Scientist: The starting design is an antibody Fv against Immunity protein 53, a bacterial protein.

The target sequence is: MNKKWETYNPQWIVDIAKEQIPDKPEIIAALSKCIKAKIESRAYIYFVNGDNPNEPNSEWQFEENIMLEDKKNGTIVLDVLKENKIGGVEFLKYLK

The starting heavy and light chains are: VH: QITLKESGPTLVKPTQTLTLTCTFSGFSLNPPHSIVSWIRQPPGKALEWLASIQEGDHKDYNPSLKSRLTVTKDTSKNQVVLTMTNMDPVDTATYYCARQVFAILLYWGQGTLVTVSS VL: DIQMTQSPSSLSTSVGDRVTITCRASQDIRSALAWYQQKPGKAPKLLIYDTSIQYSGVASRFSGSGSGTDFTFTISSLQPEDVATYFCQQFRKSPLTFGQGTKLEIK

Predicted starting complex, target first:
């Protein structure tokens, strides 16, 4: 099964972030822009192309992780990239 | 099948530099599951996280040991290398490498005991 | 750094008994806690993560609970193969830190 980039509604993550990290409005704004996603597995969604991570020309330039708590999905982890981008979401509940 | 194995000297003299190699298979250093970590355990004591490295040379170090640690990788060989300078008898421990997913240590190598004595 | 304090440091009990081990964090870690089993001469093995989620293949007698700073690991009915040292680990903040361990023995 080929995984592809498709339209995504990030509002559920935005709502969680507004509640739990209101002191980080730049991250909340970046989340609102995650309207295209590649669903890699139950455990991970890409919002930015992850090819050649952290290489000079890569879109994926890791900065930090942010943990959020969701009632439905449990603990999730935002992979925050440089320049206020969100690389993806990890779902700890489905760790393999 | 995921495996990791530590290799390097088992006896080091005080002040010498320790170099350990972790050779792994069954995964690659791609996000988000591209983290290899080093952990040590002195005999009979608690585990201590040392460092981690992921694709593109993104590195994280235990601040208490950062001045003595360097972690590097060779992705063509599926290897991660830990270097620890100025070894002392208190650094005697079993050293493990592990596959870290986020901050959870899922798969561990068997460990290698490094003894530091004159 | 977040310090993790386990109790008891050692425990001797009988096959079939319920075992309870506690772990206290020096600051709020929400649910970011894992439990490991380490048998003598072996690497740790992950049992429980995110406070209460059993890792794949882990026996149902192992469970975890708690939140914030106070966490509990339980073996509902001790088996002979459960003789080991058990560690908690927080993953809320770097550096990752571990409890001192609880050595579990059969009397």
């Amino acid at each position: 099964m080929n995984k592809k980039w498709e339209t995504y509604n990030p509002q559920w993550i935005v709502d969680i972030a507004k509640e739990q990290i209101p002191d980080k409005p730049e991250i909340i704004a970046a989340l609102s822009k995650c309207i295209k996603a590649k669903i890699e597995s139950r455990a991970y969604i890409y919002f930015v192309n992850g090819d050649n991570p952290n290489e000079p020309n890569s879109e994926w330039q890791f900065e930090e992780n942010i943990m959020l708590e969701d009632k439905k999905n449990g603990t999730i982890v935002l992979d925050v990239l440089k320049e206020n981008k969100i690389g993806g979401v990890e779902f700890l509940k489905y760790l393999k | 099948q995921i495996t990791l194995k530590e290799s390097g000297p088992t006896l080091v003299k005080p002040t010498q530099t320790l170099t350990l190699t972790c050779t792994f298979s069954g995964f690659s250093l791609n996000p988000p599951h591209s983290i290899v970590s080093w952990i040590r355990q002195p005999p009979g004591k608690a585990l201590e996280w040392l460092a981690s490295i992921q694709e593109g040379d993104h590195k994280d170090y235990n601040p208490s040991l950062k001045s003595r640690l360097t972690v590097t990788k060779d992705t063509s060989k599926n290897q991660v290398v830990l270097t620890m300078t100025n070894m002392d008898p208190v650094d005697t421990a079993t050293y493990y490498c592990a596959r870290q997913v986020f901050a959870i240590l899922l798969y561990w190598g068997q460990g290698t005991l490094v003894t530091v004595s004159s | 750094d977040i310090q993790m304090t386990q109790s008891p440091s050692s425990l001797s009990t009988s096959v079939g008994d319920r075992v309870t081990i506690t772990c206290r964090a020096s600051q709020d870690i929400r649910s970011a806690l894992a439990w490991y089993q380490q048998k003598p001469g072996k690497a740790p093995k992950l049992l429980i993560y995110d406070t209460s989620i059993q890792y794949s293949g882990v026996a149902s007698r192992f469970s975890g609970s708690g939140s914030g700073t106070d966490f509990t690991f339980t073996i509902s009915s001790l088996q002979p193969e459960d003789v080991a040292t058990y560690f908690c680990q927080q993953f809320r903040k770097s550096p990752l830190t571990f409890g001192q361990g609880t050595k579990l023995e059969i009397k």

How does the antibody sit?

Colleague: All structures and outcomes here are computed rather than measured. Numbering runs sequentially along each chain, not by an antibody scheme.

Heavy P31 and P32 lie against target Y44, Y46, P53, W60 and E90, while CDR-H2 meets target loop residues P53, N54 and F62. Heavy F102 rests on target strand residues N65, M67 and V77. Other CDR-H3 residues and the light chain gather around the target's C-terminal loop, including L92 and L95.

Scientist: Is predicted binding stronger or weaker for the light R30->K variant?

Colleague: Neither; about equal. This CDR-L1 arginine only grazes target M67, and lysine keeps the charge but finds no lasting contact. There seems little to lose, and the starting design remains our template, the best so far.

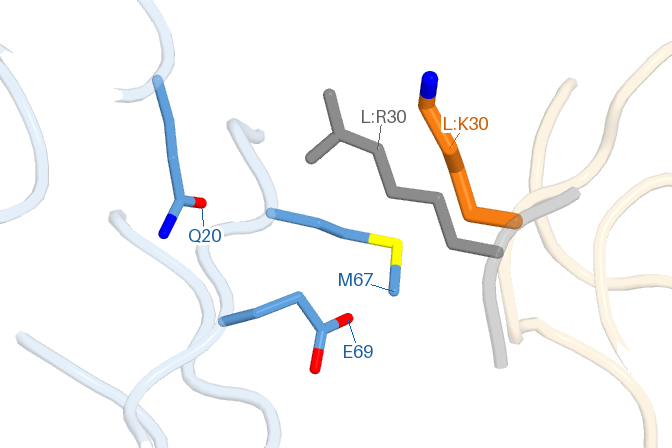
Light R30->K is shown with the old side chain gray, the new one orange, and target Q20, M67 and E69 blue. Each close-up shows one of several predicted models, with close polar atoms joined by dashes; the text follows the consensus of the predictions, so the two can differ.

Scientist: Does the light Y55->W variant outperform the template at binding?

Colleague: Yes, it is predicted to. In CDR-L2, tyrosine just reaches target L95 and K96, whereas tryptophan settles against both. Its larger ring probably covers the leucine and the lysine's carbon chain better. Heavy I104 and L106 lose their packing on target L95, and light Y49 loses a hydrogen bond to the target K93 backbone, yet the variant becomes the template.

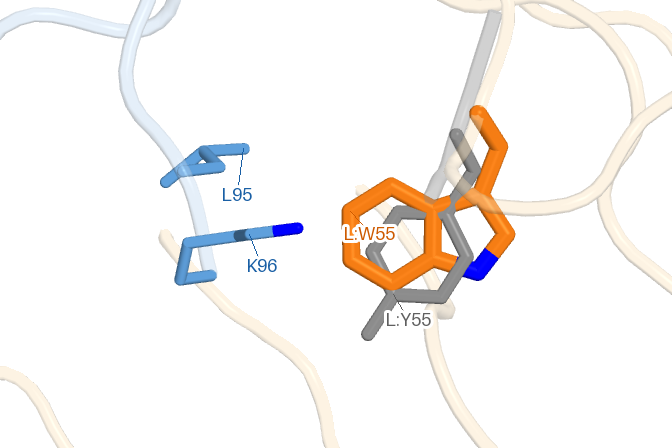
Light Y55->W is shown beside target L95 and K96.

Scientist: What happens to binding if we go with light Y49->G?

Colleague: Predicted binding gets far weaker. This framework tyrosine lies against target L92 and L95 and hydrogen-bonds to the L92 backbone. Glycine has no side chain for either job, which probably explains the loss, though the variant cannot be placed reliably.

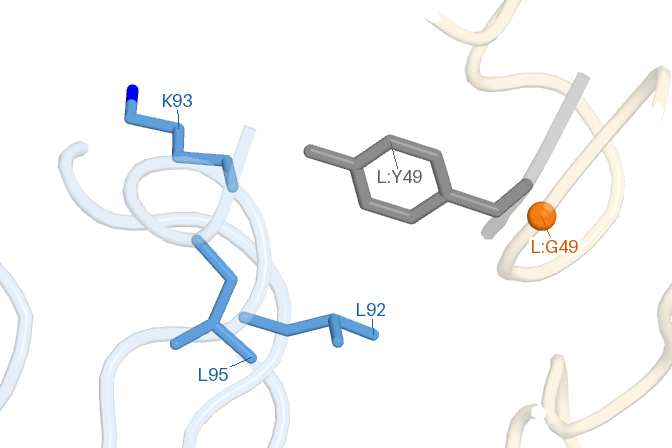
Light Y49->G is shown with target L92, K93 and L95.

Scientist: Is heavy G56->H likely to harm binding?

Colleague: Yes, it is predicted to be harmful. This CDR-H2 glycine skims target P53 and N54. Histidine may crowd that loop or disfavor a backbone shape that glycine allows, but the variant's binding geometry is uncertain.

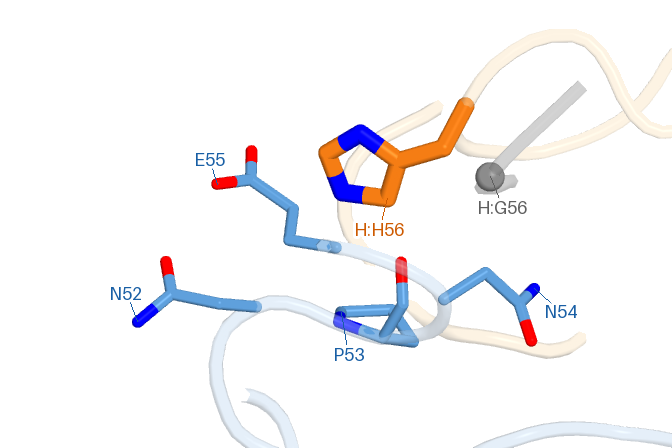
Heavy G56->H is shown with target N52, P53, N54 and E55.

Scientist: Pick the word for heavy G56->H with light Y49->R: stronger or weaker?

Colleague: Far weaker, in the prediction, with no dependable pose. The histidine is already unfavorable alone, and arginine replaces the ring against target L92 and L95 with a flexible, charged chain. That probably suits the leucines poorly.

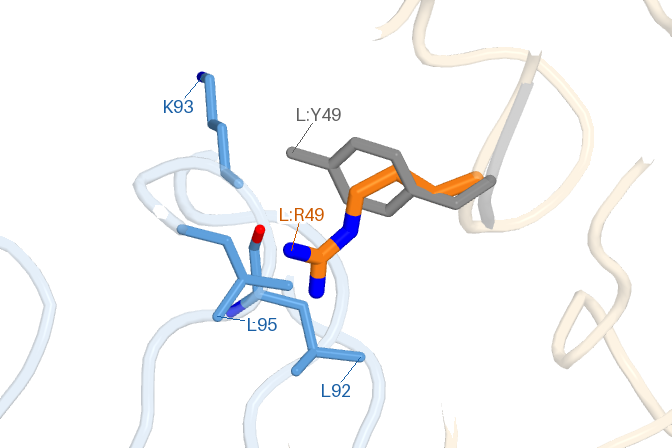
Light Y49->R is shown with target L92, K93 and L95, the variant laid onto the earlier design's pose.

Scientist: Does heavy G56->A outperform the template?

Colleague: No, it is predicted to underperform, and its placement is unclear. Since even a methyl group is unwelcome beside target P53 and N54, I infer that this position needs glycine's small size or backbone freedom.

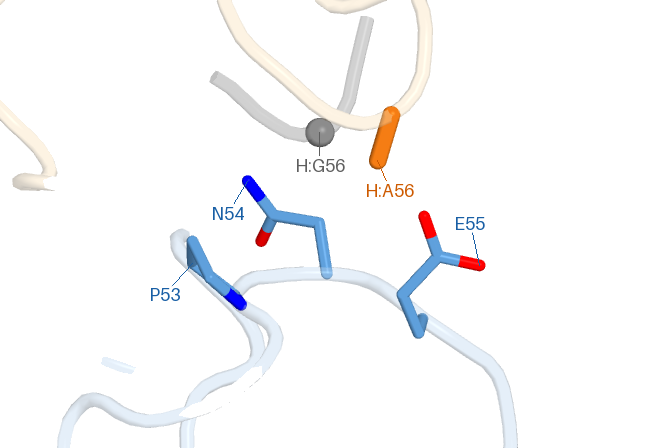
Heavy G56->A is shown beside target P53, N54 and E55.

Scientist: What happens with heavy F102->L?

Colleague: Modelled binding gets weaker. In the template, this CDR-H3 ring spans target N65, M67, V77 and L92. Leucine is also hydrophobic but may lack the flat breadth to cover that patch. There is no trustworthy pose to confirm this.

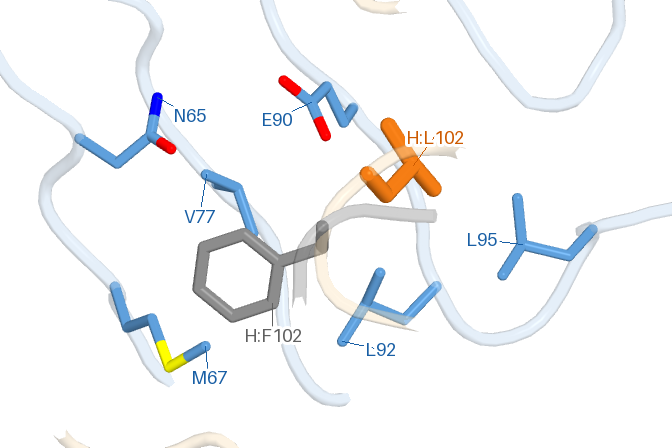
Heavy F102->L is shown among target N65, M67, V77 and L92.

Scientist: Is light R92->M likely to be harmful?

Colleague: No, it is expected to be neutral. The CDR-L3 arginine has no stable partner on the target, and methionine only brushes target M67. Such marginal contact apparently adds little, so the template stays.

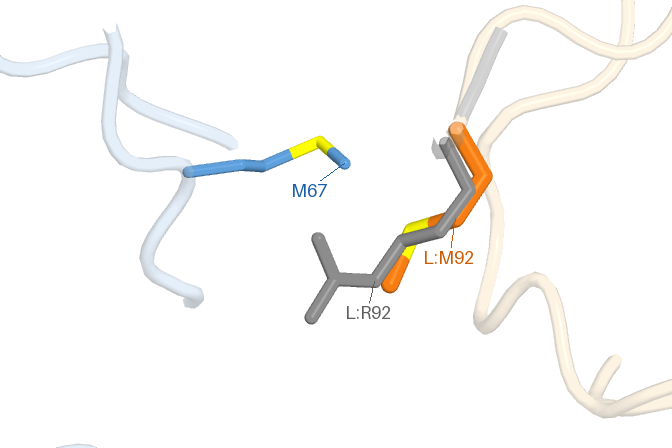
Light R92->M is shown near target M67.

Scientist: Stronger or weaker for heavy Q54->R together with heavy A103->R?

Colleague: Far stronger, by prediction, and both swaps enter the template. In CDR-H2, glutamine hardly reaches target F62, while arginine lies against it, as its long chain and flat charged group can with an aromatic ring. Heavy position 103 makes no persistent target contact before or after. The new packing is a plausible explanation, but no variant separates the swaps.

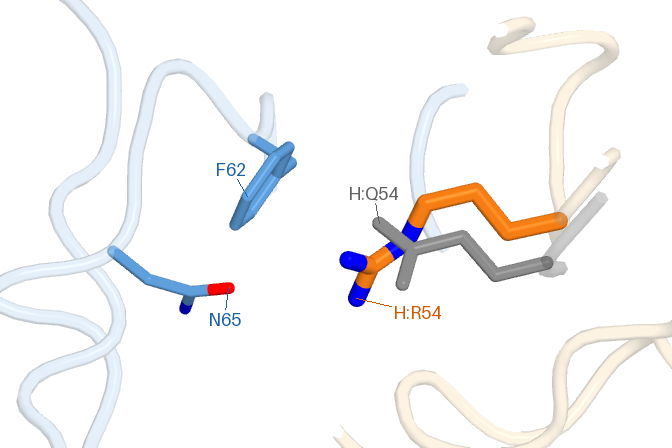
Heavy Q54->R is shown with target F62 and N65.

Scientist: Does light S31->G with light Y49->D outperform the template?

Colleague: No, it is predicted to underperform badly, and no reliable arrangement emerges. In the template, light S31 hydrogen-bonds to target T75, while light Y49 bonds to the backbone of target L92 and K93 and covers L92 and L95. Losing the serine hydroxyl and putting a short acid beside leucines could both contribute.

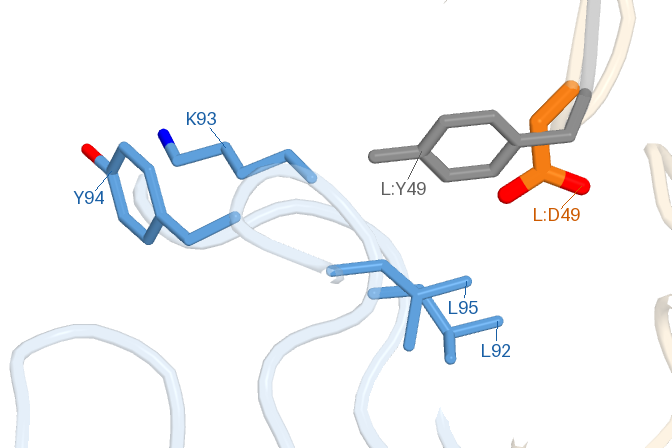
Light Y49->D is shown with target L92, K93, Y94 and L95, the variant laid onto the earlier design's pose.

Scientist: What happens if we go with heavy E55->G?

Colleague: Predicted binding improves, and the swap is carried forward. Glycine gives up packing against target P53 but keeps the backbone hydrogen bond to target N54. Heavy P32 gains contact with target Y46, and heavy I104 with target L92, while light I53 leaves target K93. Glycine may let CDR-H2 settle differently. It also removes an acid that sits near target E55 in the starting design, though that repulsion is not evident just before this swap.

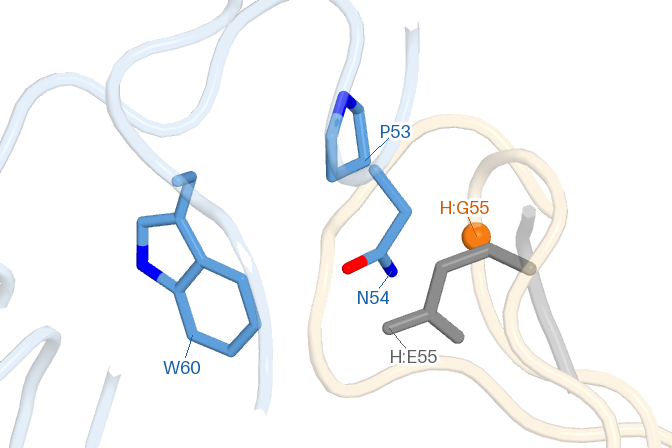
Heavy E55->G is shown with target P53, N54 and W60.

Scientist: Is heavy V101->L likely to harm binding?

Colleague: Yes, the prediction is that it does. Both side chains rest against target L95 from CDR-H3, so the contacts don't explain the loss.

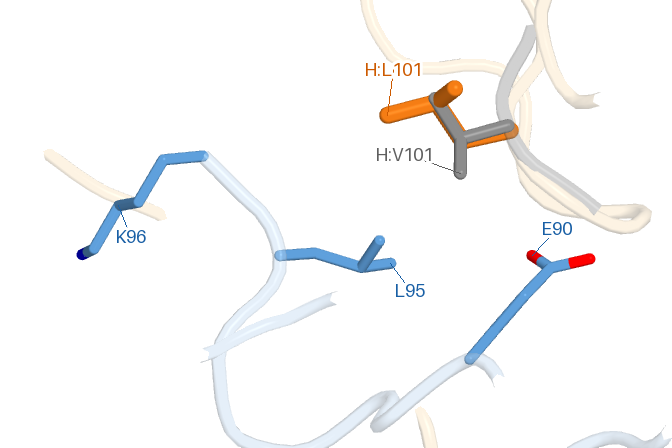
Heavy V101->L is shown with target E90, L95 and K96.

Scientist: Which word fits heavy V101->L, heavy L106->T and light R92->Y together: stronger or weaker?

Colleague: Stronger, as computed, and all three join the template. Heavy L101 keeps the contact with target L95. Threonine drops heavy L106's faint contact with target L95 and K96, and light Y92 grazes target M67 much as arginine does. Elsewhere, heavy R99 gains a hydrogen bond to the target K96 backbone, light I53 returns to target K93, and heavy I104 leaves target L92. Since the leucine alone is unfavorable, the gain probably depends on one or both companions, perhaps through rearrangement around the target's tail.

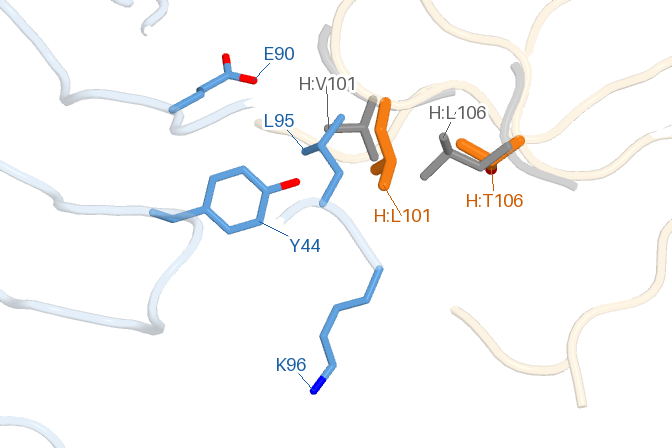
Heavy V101->L and L106->T are shown with target Y44, E90, L95 and K96.

Scientist: Does the variant with heavy G56->L, heavy H58->F and light R30->E outperform the template?

Colleague: No, its predicted binding falls far short, and its pose is unresolved. In the template, heavy G56 shares a backbone-to-backbone hydrogen bond with target P53, heavy H58 lies against target N54 and F62, and light R30 bonds to the target M67 backbone. Replacing the glycine is suspect, given the other swaps there, but losing histidine's polarity or reversing arginine's charge may also matter.

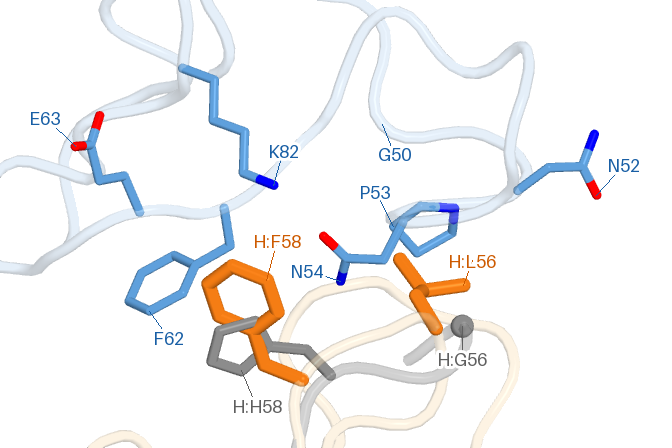
Heavy H58->F and G56->L are shown with target P53, N54 and F62, the variant laid onto the earlier design's pose.

Scientist: What happens with light Y49->D alone?

Colleague: Computed binding gets far weaker. Aspartate keeps neither tyrosine's hydrogen bond to the target L92 backbone nor its packing on target L92 and L95. Light I53 also loses target K93, light W55 loses target L95, and heavy P32 loses target G50. This suggests that the tyrosine helps seat the wider interface.

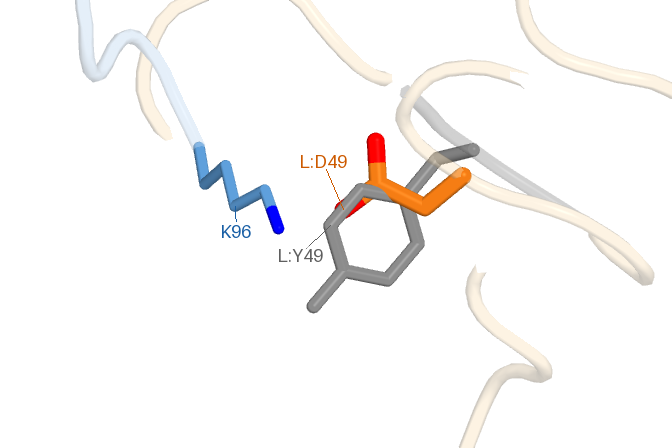
Light Y49->D is shown with target K96, the old binder laid onto the new pose.

Scientist: Is light S31->N likely to be harmful?

Colleague: No, it is predicted to be neutral, so serine stays. In this template it hydrogen-bonds to target E69, which asparagine only brushes. That bond seems dispensable, perhaps because water can satisfy the same groups.

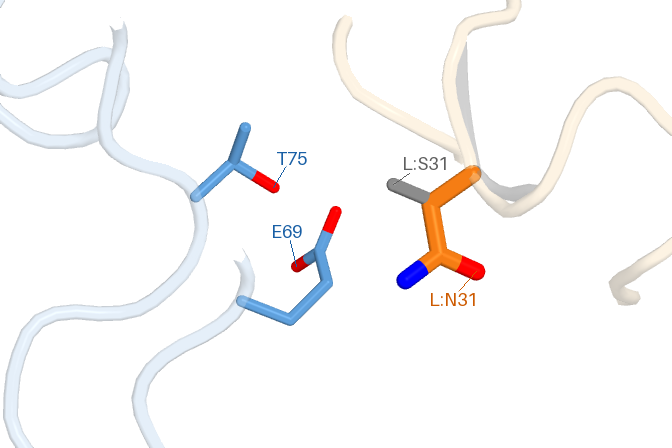
Light S31->N is shown with target E69 and T75.

Scientist: Stronger or weaker for light Y49->W with light F91->V?

Colleague: Weaker, in the prediction. Tryptophan keeps the hydrogen bond to the target L92 backbone but loses the packing on target L92 and L95. In CDR-L3, valine gives up phenylalanine's contact with target L92 and merely skims target M67. Poorer coverage of the leucines is the likely cost, though neither swap can be blamed alone.

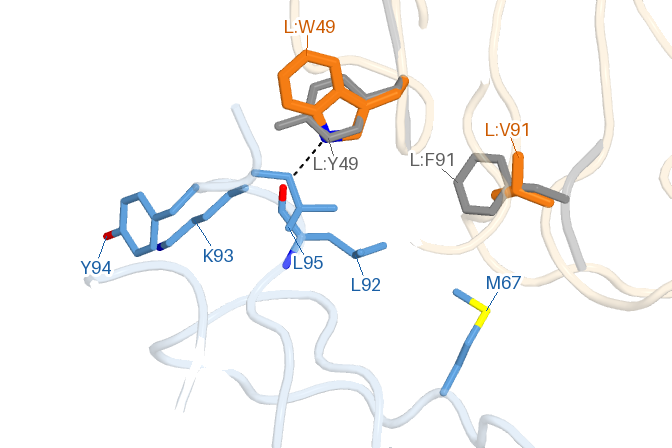
Light Y49->W and F91->V are shown with target M67, L92 and L95.

Scientist: Which design ranks best overall?

Colleague: The template carrying heavy Q54->R, E55->G, V101->L, A103->R and L106->T, with light Y55->W and R92->Y. It is predicted to bind far better than the start, and its interface is modelled with confidence.

Its chains are: VH: QITLKESGPTLVKPTQTLTLTCTFSGFSLNPPHSIVSWIRQPPGKALEWLASIRGGDHKDYNPSLKSRLTVTKDTSKNQVVLTMTNMDPVDTATYYCARQLFRILTYWGQGTLVTVSS VL: DIQMTQSPSSLSTSVGDRVTITCRASQDIRSALAWYQQKPGKAPKLLIYDTSIQWSGVASRFSGSGSGTDFTFTISSLQPEDVATYFCQQFYKSPLTFGQGTKLEIK

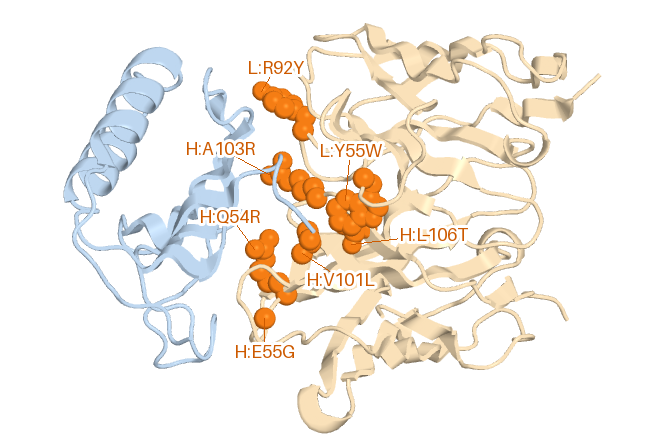
The whole final complex is shown with the target pale blue, the binder pale orange, and side chains that differ from the start as orange spheres.

Scientist: What does this target want from a binder?

Colleague: The predictions favor aromatic cover for its hydrophobic surfaces. Around target L92, L95 and K96, that means tyrosine at light 49, supplying both packing and a hydrogen bond to the backbone, and tryptophan at light 55, with light F91 alongside. Over target M67 and V77, they prefer phenylalanine to leucine at heavy 102.

Beside target P53 and N54, they favor glycines at heavy 55 and 56, which bond through their backbones. Heavy R54 against target F62 is supported only together with heavy R103, and heavy L101 only with heavy T106 and light Y92. Heavy P32 and H33 cover the patch around target Y46, though no variant probes them.

Light 30, 31 and 92 tolerate the single swaps tried. The predictions argue against glycine or a charged residue at light 49, shrinking heavy F102, and adding a side chain at heavy 56.